Client: My target is a carboxypeptidase regulatory-like domain-containing protein from Pirellulaceae: MPTIHPAFRITAFTNTAATFLLLVSAIGCGDSLPSYEMVPVSGVVNLDGAPVANANLVFYSETLPRAFATTDNSGTFQLETPQYGEGIPEGSYLVQIQSSDQTIDSQSGKSVSIPIVYGENGIEVITISSDGEKTFTFDLKSRPKKGDYVSENSMAEA

My starting binder is this nanobody: QVKLEESGGGSVQAGGSLRLSCAASGHTSSPHMMGWFRQVPGKEREGVARILVGFGRTWYADSVRDRFTISQDNAKNTVYLQMNSLKLEDTAIYYCTLFEQGKKRGEKGKTVWGQGTQVTVSS

Backbone model:
């Protein structure tokens, strides 16, 4: 199995997170896994004020194991890290959230789409530590503005 | 206090290339973005290219897309702007910038500006 290098990196960042999850289950073995202090992390995803079911989250890192979650019917998620179980290693992560054809507004039951910028650009960078915040609310907008996601303008002239 | 050291500016004929460098010192390991703005005297500054350091996400102004490439060297806290196929309209003062996120989630970040370096493109 070919090793996944930084090529998974910049150009495939937003798409690779979702695809990589599906593909990684088939990769070959390393001799041992690094040990990390795992931090339990949970939260809620809203779109325009309403919880969103079946939204997919990725906490992305180039150097640390990535964590994943899918929101339940209440819009609630709990992170898991493949091969490590519940939680996520301490570190900094770019938070990405994407919808699928199963994603719904929990209040109305209607199908909704999360704007692609929240997956492609990501929402924000969050630093996880054992003594820090462990429960997060992500308030997304169906019509996001500058500053609602990581972009060239989110950090200009603050 | 974060400081930015810029280099690589100068004069070049249209169609030529230049590479700008910006080294950051004194900054923390907090999440940050680096890049360049440019300013023609009498006009407003415009964003040229930005990179989310350590995550590889990049953004370009439409006017430079496919001609300019921003890249990073995390070991040296340095970013580079490779400017190819330079045009007369690329003549400007180029400012390296660093925006650092606040230490606590939701706090305002801080922006640091370099001294600026002149890029002049002649026919």
């Amino acid at each position: 199995m070919p090793t996944i290098h930084p090529a998974f990196r910049i150009t495939a960042f937003t798409n690779t997170a979702a695809t990589f999850l599906l593909l990684v289950s088939a990769i070959g073995c390393g001799d041992s896994l690094p040990s990390y202090e795992m931090v339990p992390v949970s939260g809620v995803v809203n779109l325009d004020g309403a919880p969103v079911a079946n939204a997919n989250l990725v906490f992305y890192s180039e150097t640390l194991p990535r964590a994943f979650a899918t929101t339940d019917n209440s819009g609630t998620f709990q992170l898991e890290t493949p091969q490590y179980g519940e939680g996520i290693p301490e570190g900094s992560y770019l938070v990405q959230i994407q919808s699928s054809d199963q994603t719904i507004d929990s209040q109305s039951g209607k199908s909704v789409s999360i704007p692609i910028v929240y997956g492609e650009n990501g929402i924000e960078v969050i630093t996880i530590s054992s003594d820090g915040e462990k429960t997060f609310t992500f308030d997304l907008k169906s019509r996001p503005k500058k500053g609602d996601y990581v972009s060239e303008n989110s950090m200009a002239e603050a | 206090q974060v400081k930015l050291e810029e280099s690589g500016g100068g004069s070049v004929q249209a169609g030529g290339s230049l590479r700008l460098s910006c080294a950051a010192s004194g900054h923390t390991s907090s999440p940050h973005m680096m890049g360049w703005f440019r300013q023609v005297p009498g006009k407003e500054r415009e964003g040229v290219a930005r990179i989310l350091v350590g995550f590889g996400r990049t953004w370009y102004a439409d006017s430079v897309r496919d001609r300019f490439t921003i890249s990073q060297d995390n070991a040296k806290n340095t970013v580079y702007l490779q400017m190819n196929s330079l045009k007369l309209e690329d003549t400007a003062i180029y400012y390296c910038t660093l925006f650092e996120q606040g230490k606590k989630r939701g706090e305002k970040g801080k922006t640091v500006w370099g001294q600026g370096t002149q890029v002049t493109v002649s026919s």

Where does it sit?

Consultant: Across the target's strands around Tyr60, Leu94 and Val125, and against a loop near the target's C-terminus that includes Glu152 and Met155. The binder's CDR2 and CDR3 make most of the contacts, with help from CDR1. Numbering is sequential along each chain, not by an antibody scheme. Every structure and outcome here is computed rather than measured.

Client: The first step is F99T. Phe99, in CDR3, rests against target Met155 and Ala158. Is the binder improved by it?

Consultant: It appears so; predicted binding rises, and this becomes the incumbent, the design that further mutations build on. Thr99 touches target Met155 and Ala156, and binder Lys108 now reaches Ala156 too. The smaller side chain may let the target loop settle closer to CDR3.

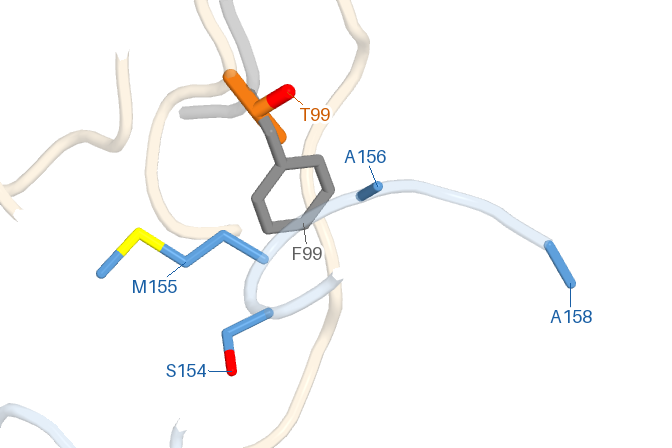
F99T beside target Ser154, Met155, Ala156 and Ala158, with the old side chain gray, the new one orange and target residues blue. Here and below, any dashes link polar atoms that lie close in one sampled model; the text goes by what most predictions agree on, which may be fewer bonds.

Client: Gln101, in CDR3, hydrogen-bonds to the backbone of target Val125 and touches Met155. Say whether Q101F raises binding.

Consultant: It doesn't; it is predicted to lower it, so Gln101 stays. Phe101 lies against Val125, but the hydrogen bond and the Met155 contact go, and binder Thr99 loses target Ala156. A greasy contact apparently cannot replace the amide's bond.

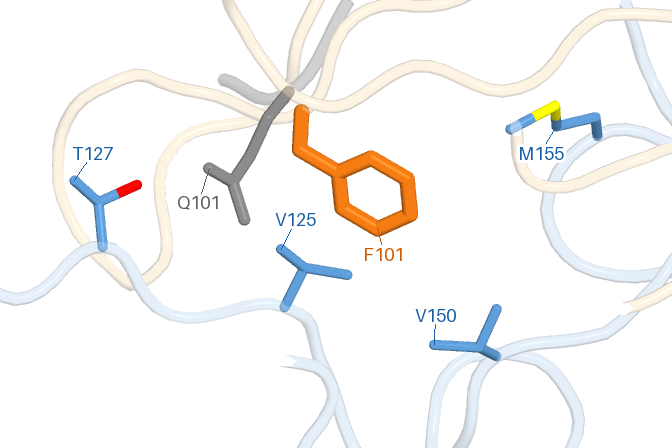
Q101F with target Val125, Thr127, Val150 and Met155.

Client: R57V/Q101F pairs that mutation with one at CDR2's Arg57, which leans on target Leu94. What's it likely to do to binding?

Consultant: Likely diminish it greatly. No reliable pose emerges, so there are no contacts to read. Since it fares worse than Q101F alone, Val57 seems to add harm, perhaps by being too short to cover Leu94.

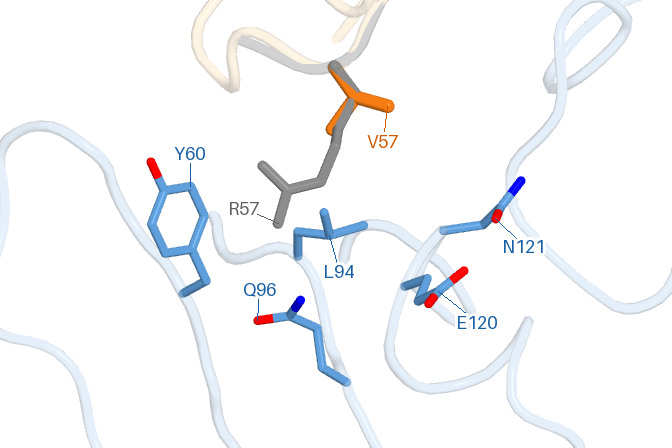
R57V, laid onto the incumbent's pose, near target Tyr60, Leu94 and Glu120.

Client: Gly109, in CDR3, makes a backbone-to-backbone hydrogen bond with target Met155. Is binding diminished in the G109D variant?

Consultant: Yes, diminished in the prediction, so Gly109 stays. Asp109 touches Met155 and bonds to its backbone, and binder Thr99 gains a bond there too, but binder Lys108 loses target Ala156. A side chain here may disturb the fit between the loops, despite the extra bond.

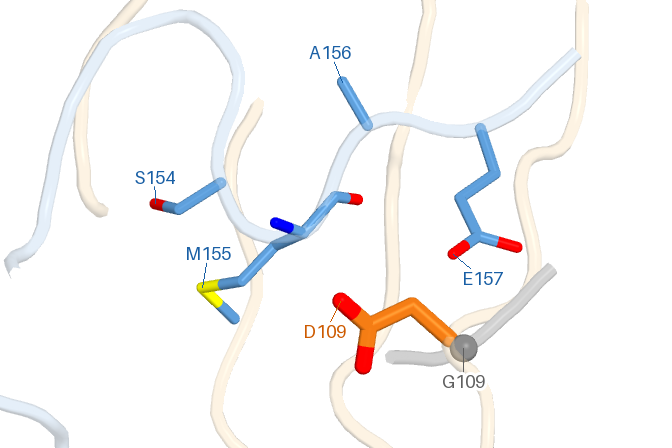
G109D beside target Ser154, Met155, Ala156 and Glu157.

Client: In CDR2, Phe55 nestles among target Tyr60, Ser92, Tyr93, Leu94 and Val125, while Gly56 grazes target Glu62. Is the binder improved by F55L/G56T?

Consultant: It appears not; modelled binding worsens. Leu55 keeps only Tyr60 and Leu94, and Thr56 meets Glu62. The pose shifts, forming new hydrogen bonds to the target backbone, but binder Arg50 loses target Glu152 and binder Trp59 loses target Val150. Leucine may underfill the patch, though the two mutations aren't separated.

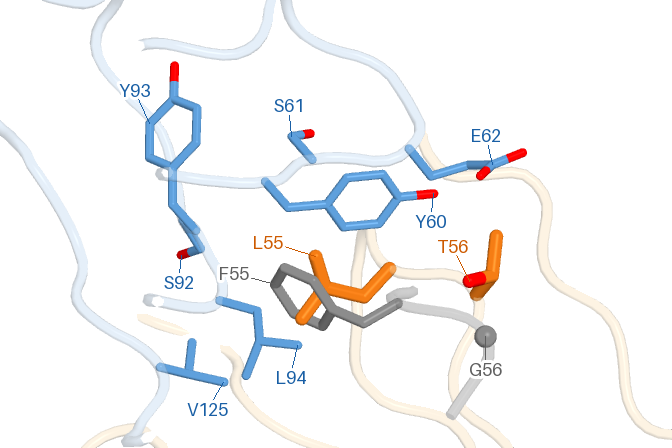
F55L/G56T with target Tyr60, Glu62, Ser92, Tyr93, Leu94 and Val125.

Client: Leu52, in CDR2, touches both target Val125 and Met155. Say whether L52N raises binding.

Consultant: It doesn't; predicted binding falls sharply, with no trustworthy pose. Leucine bridges nonpolar side chains from a target strand and the loop. Asparagine is similar in size but polar, and probably costly to bury there.

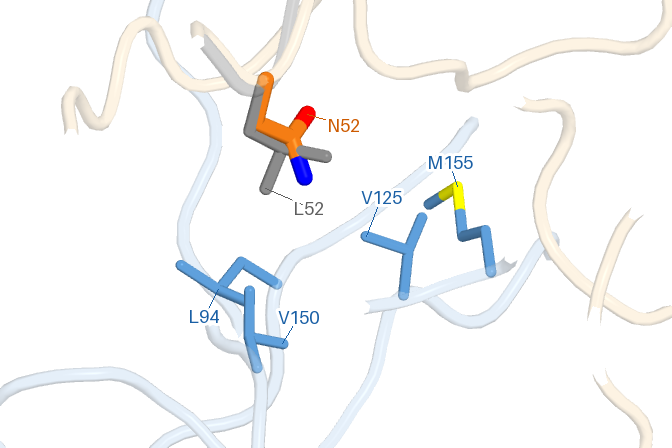
L52N, laid onto the incumbent's pose, among target Leu94, Val125, Val150 and Met155.

Client: F55W/R105H changes Phe55, on the target's Tyr60 patch, and CDR3's Arg105, which forms a salt bridge with target Glu124, touches Ile126 and Phe136, and bonds to Thr137's backbone. What's it likely to do?

Consultant: Likely diminish binding severely; the binder can't be placed with confidence. Tryptophan may be too bulky, and the shorter, mostly neutral histidine would probably forfeit the salt bridge. Either could be responsible.

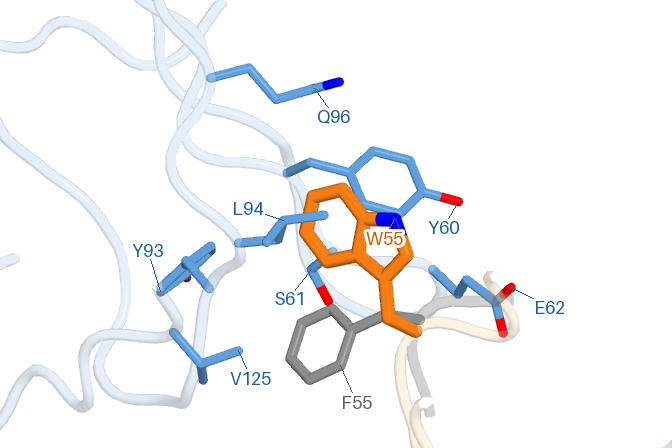
F55W, laid onto the incumbent's pose, near target Tyr60, Tyr93, Leu94 and Val125.

Client: Trp59, in CDR2, lies along target Val150, Ser151 and Glu152. Is binding diminished in the F55W/W59M variant?

Consultant: Yes, the predicted loss is large, again without a dependable pose. F55W is common to both steps, which casts suspicion on it, but methionine also lacks the broad flat face that Trp59 offers the loop.

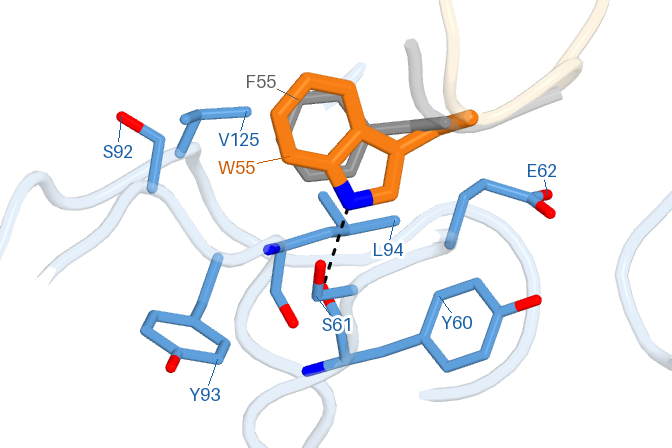
F55W with target Tyr60, Ser92, Tyr93, Leu94 and Val125.

Client: In CDR2, Arg50 touches target Glu152 and bonds to its backbone, Gly54 brushes target Glu62, and Arg57 rests on target Leu94. Is the binder improved by R50N/G54R/R57L?

Consultant: It appears not; computed binding is far worse, and no clear pose forms. Shortening both arginines may put their partners out of reach, but the blame can't be divided among the three mutations.

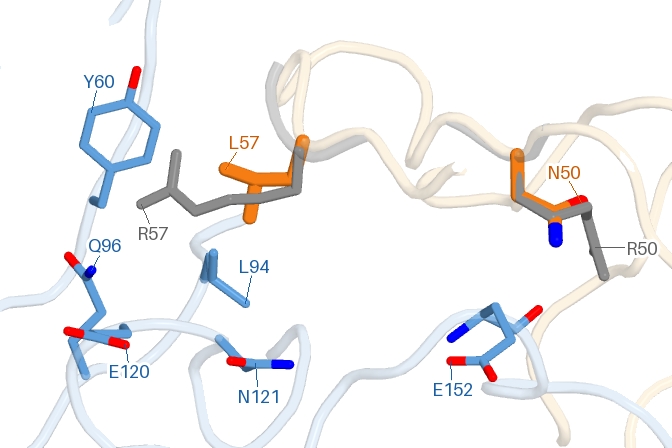
R57L and R50N, laid onto the incumbent's pose, near target Leu94, Glu120 and Glu152.

Client: G54D/R57K also changes Gly54, by target Glu62, and Arg57, on target Leu94. Say whether it raises binding.

Consultant: It does in the prediction, and both mutations join F99T in the incumbent. Lys57 keeps Leu94 and adds a hydrogen bond to the backbone of target Glu120, while binder Lys108 gains one to that of target Ser154. Asp54 only skims Glu62. Lysine therefore looks the likelier contributor, although it isn't isolated.

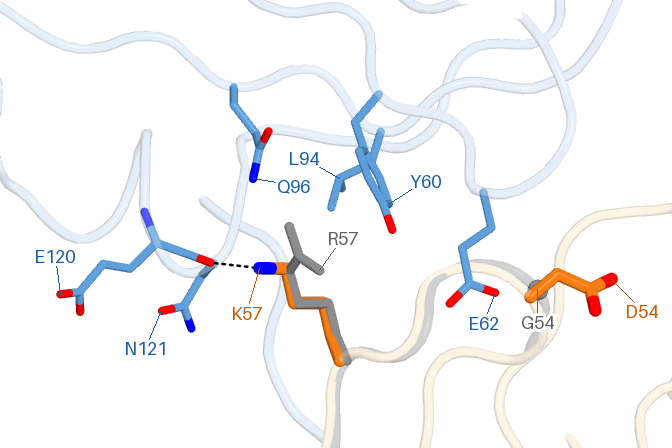
G54D/R57K with target Glu62, Leu94, Glu120 and Asn121.

Client: His32, in CDR1, hardly meets target Met155, Asp54 skims target Glu62, and CDR3's Gly106 has no lasting contact. What's H32S/D54G/G106H likely to do to binding?

Consultant: Likely enhance it, and this becomes the incumbent, with glycine back at 54. His106 hydrogen-bonds to target Glu124, already the partner of binder Arg105, while Ser32 and Gly54 remain marginal. The new bond is a plausible reason, but the three mutations share the result.

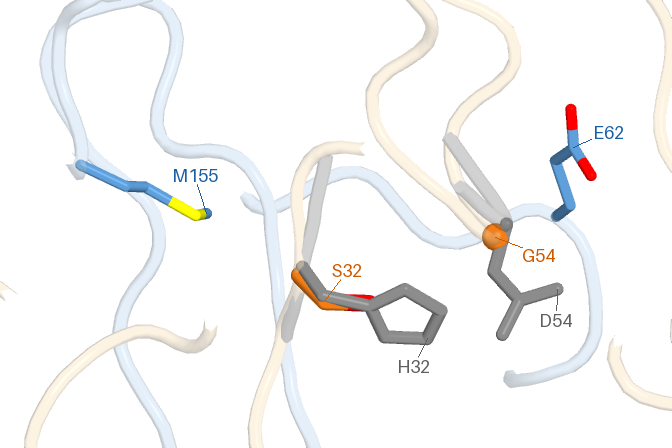
H32S and D54G with target Glu62 and Met155.

Client: Ser32 grazes target Met155, Thr99 touches target Met155 and Ala156, and His106 bonds to target Glu124. Is binding diminished in the S32Y/T99F/H106G variant?

Consultant: Yes, it is predicted to be heavily diminished, with no credible pose. This undoes two mutations from favorable steps and puts a large ring near Met155. Crowding at the target loop and loss of the Glu124 bond could both contribute.

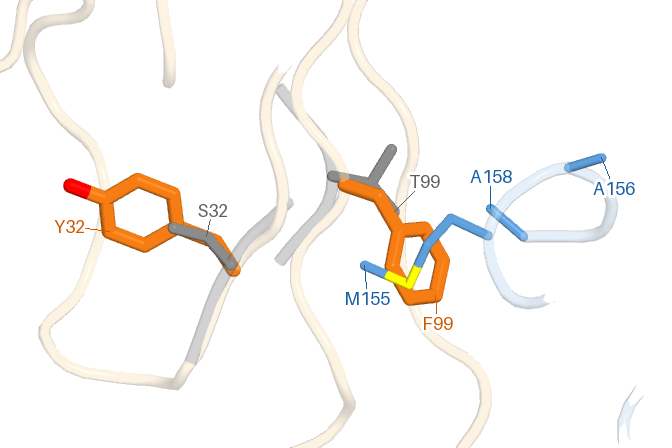
T99F and S32Y beside target Met155, Ala156 and Ala158.

Client: S32Y/K57V/H106G repeats two of those mutations and replaces Lys57, which contacts target Leu94 and Glu120. Is the binder improved?

Consultant: It appears not; expected binding is much worse, and the pose is uncertain. Keeping Thr99 is not enough. Valine's side chain cannot make lysine's hydrogen bond, though S32Y/H106G might account for the loss by itself.

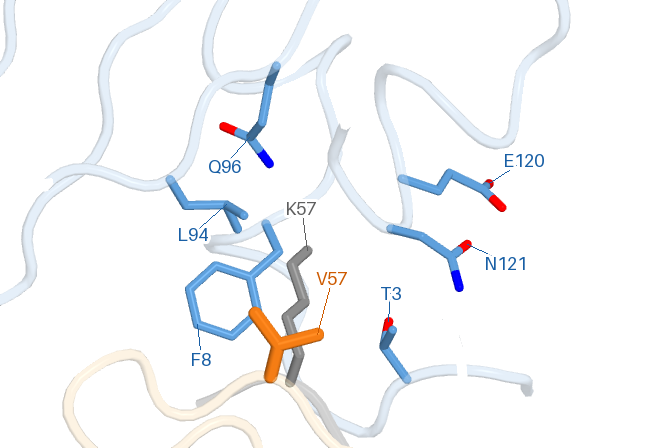
K57V with target Leu94, Gln96, Glu120 and Asn121.

Client: Phe55 still occupies the target's Tyr60 patch, and Gly56 now bonds through its backbone to target Glu62. Say whether F55H/G56D raises binding.

Consultant: It doesn't; it lowers modelled binding greatly. His55 leaves the patch for target Ser61, and Asp56 sits close to the likewise negative Glu62. Binder Met33 and Arg50 stop packing against target Glu152, and binder Leu52 loses target Met155. A more polar ring and charge repulsion are both plausible causes.

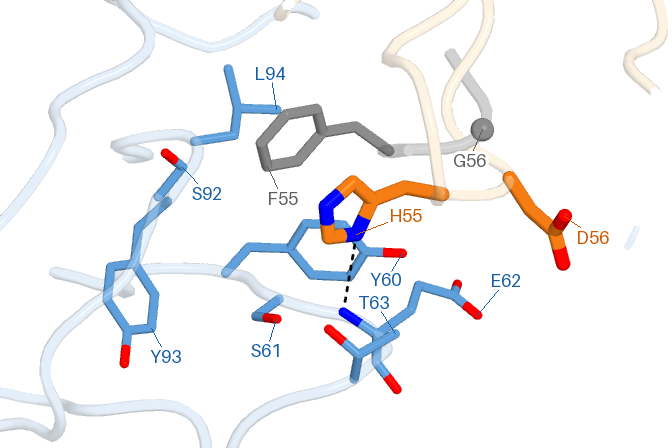
F55H/G56D with target Tyr60, Ser61, Glu62 and Leu94.

Client: Met33, in CDR1, rests against target Glu152 in the incumbent. What's M33G likely to do to binding?

Consultant: Likely diminish it a great deal. Gly33 holds no steady contact and the pose moves. Binder Arg50 and Lys108 lose their bonds to the backbone of target Glu152 and Ser154, and binder Gln101 loses target Met155. Methionine's bulk seems to support the loop where other residues can grip it.

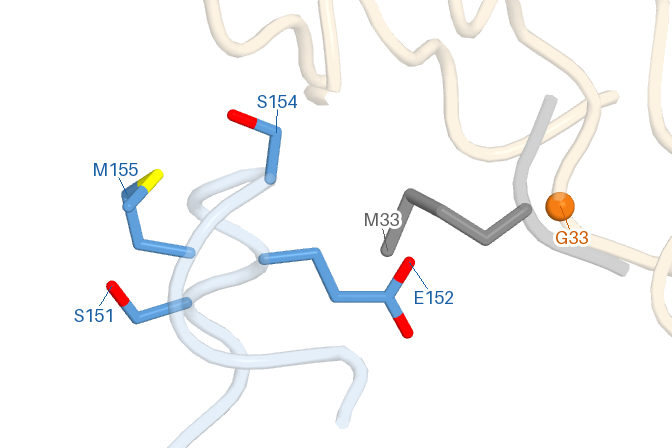
M33G beside target Ser151, Glu152, Ser154 and Met155.

Client: Gln101 still bonds to target Val125's backbone and touches Met155. On this incumbent, is binding diminished by Q101F?

Consultant: Yes, and this time the predicted drop is large. Phe101 touches Val125 without the bond. Binder Pro31 gains target Ser92, but binder Met33, Leu52 and Thr99 lose target Glu152, Met155 and Ala156, respectively. Glutamine probably helps hold strand and loop against the binder together.

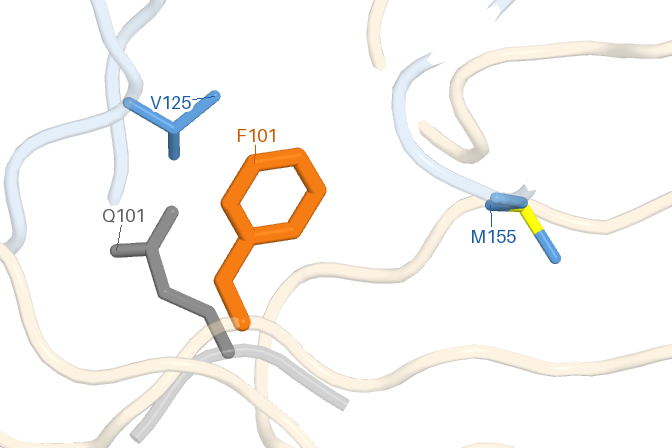
Q101F with target Val125 and Met155.

Client: Which design is best overall?

Consultant: The one carrying H32S/R57K/F99T/G106H. It is predicted to bind far better than the start, with moderate confidence in its interface: QVKLEESGGGSVQAGGSLRLSCAASGHTSSPSMMGWFRQVPGKEREGVARILVGFGKTWYADSVRDRFTISQDNAKNTVYLQMNSLKLEDTAIYYCTLTEQGKKRHEKGKTVWGQGTQVTVSS

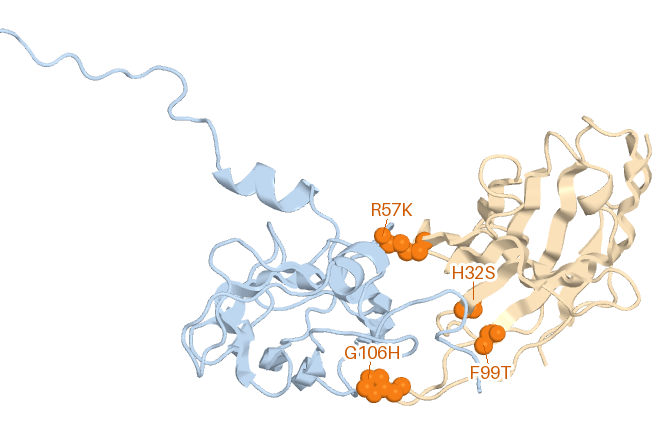
The final complex, with the target pale blue, the binder pale orange and side chains that differ from the start as orange spheres.

Client: So what does this target want from a binder?

Consultant: The predictions favor holding its strands and its C-terminal loop at once. On the binder, that means nonpolar side chains at the center: Phe55 on the target's Tyr60 patch and Leu52 between target Val125 and Met155. Binder Met33 and Trp59 supply bulk against the loop, while small residues, Thr99 and Gly109, suit the stretch around target Met155.

Around these, they favor hydrogen-bond donors. Binder Gln101, Arg50, Lys57 and Lys108 reach the target backbone, and binder Arg105 and His106 engage target Glu124. Single mutations support the choices at 33, 52, 99, 101 and 109; the rest depend on combined mutations or contacts alone.

They disfavor a polar asparagine at 52, glycine at 33, phenylalanine at 99 or 101, and aspartate at 109. Less certainly, they argue against replacing Phe55, putting a short nonpolar side chain at 57, or placing tyrosine at 32 or an acid at 56.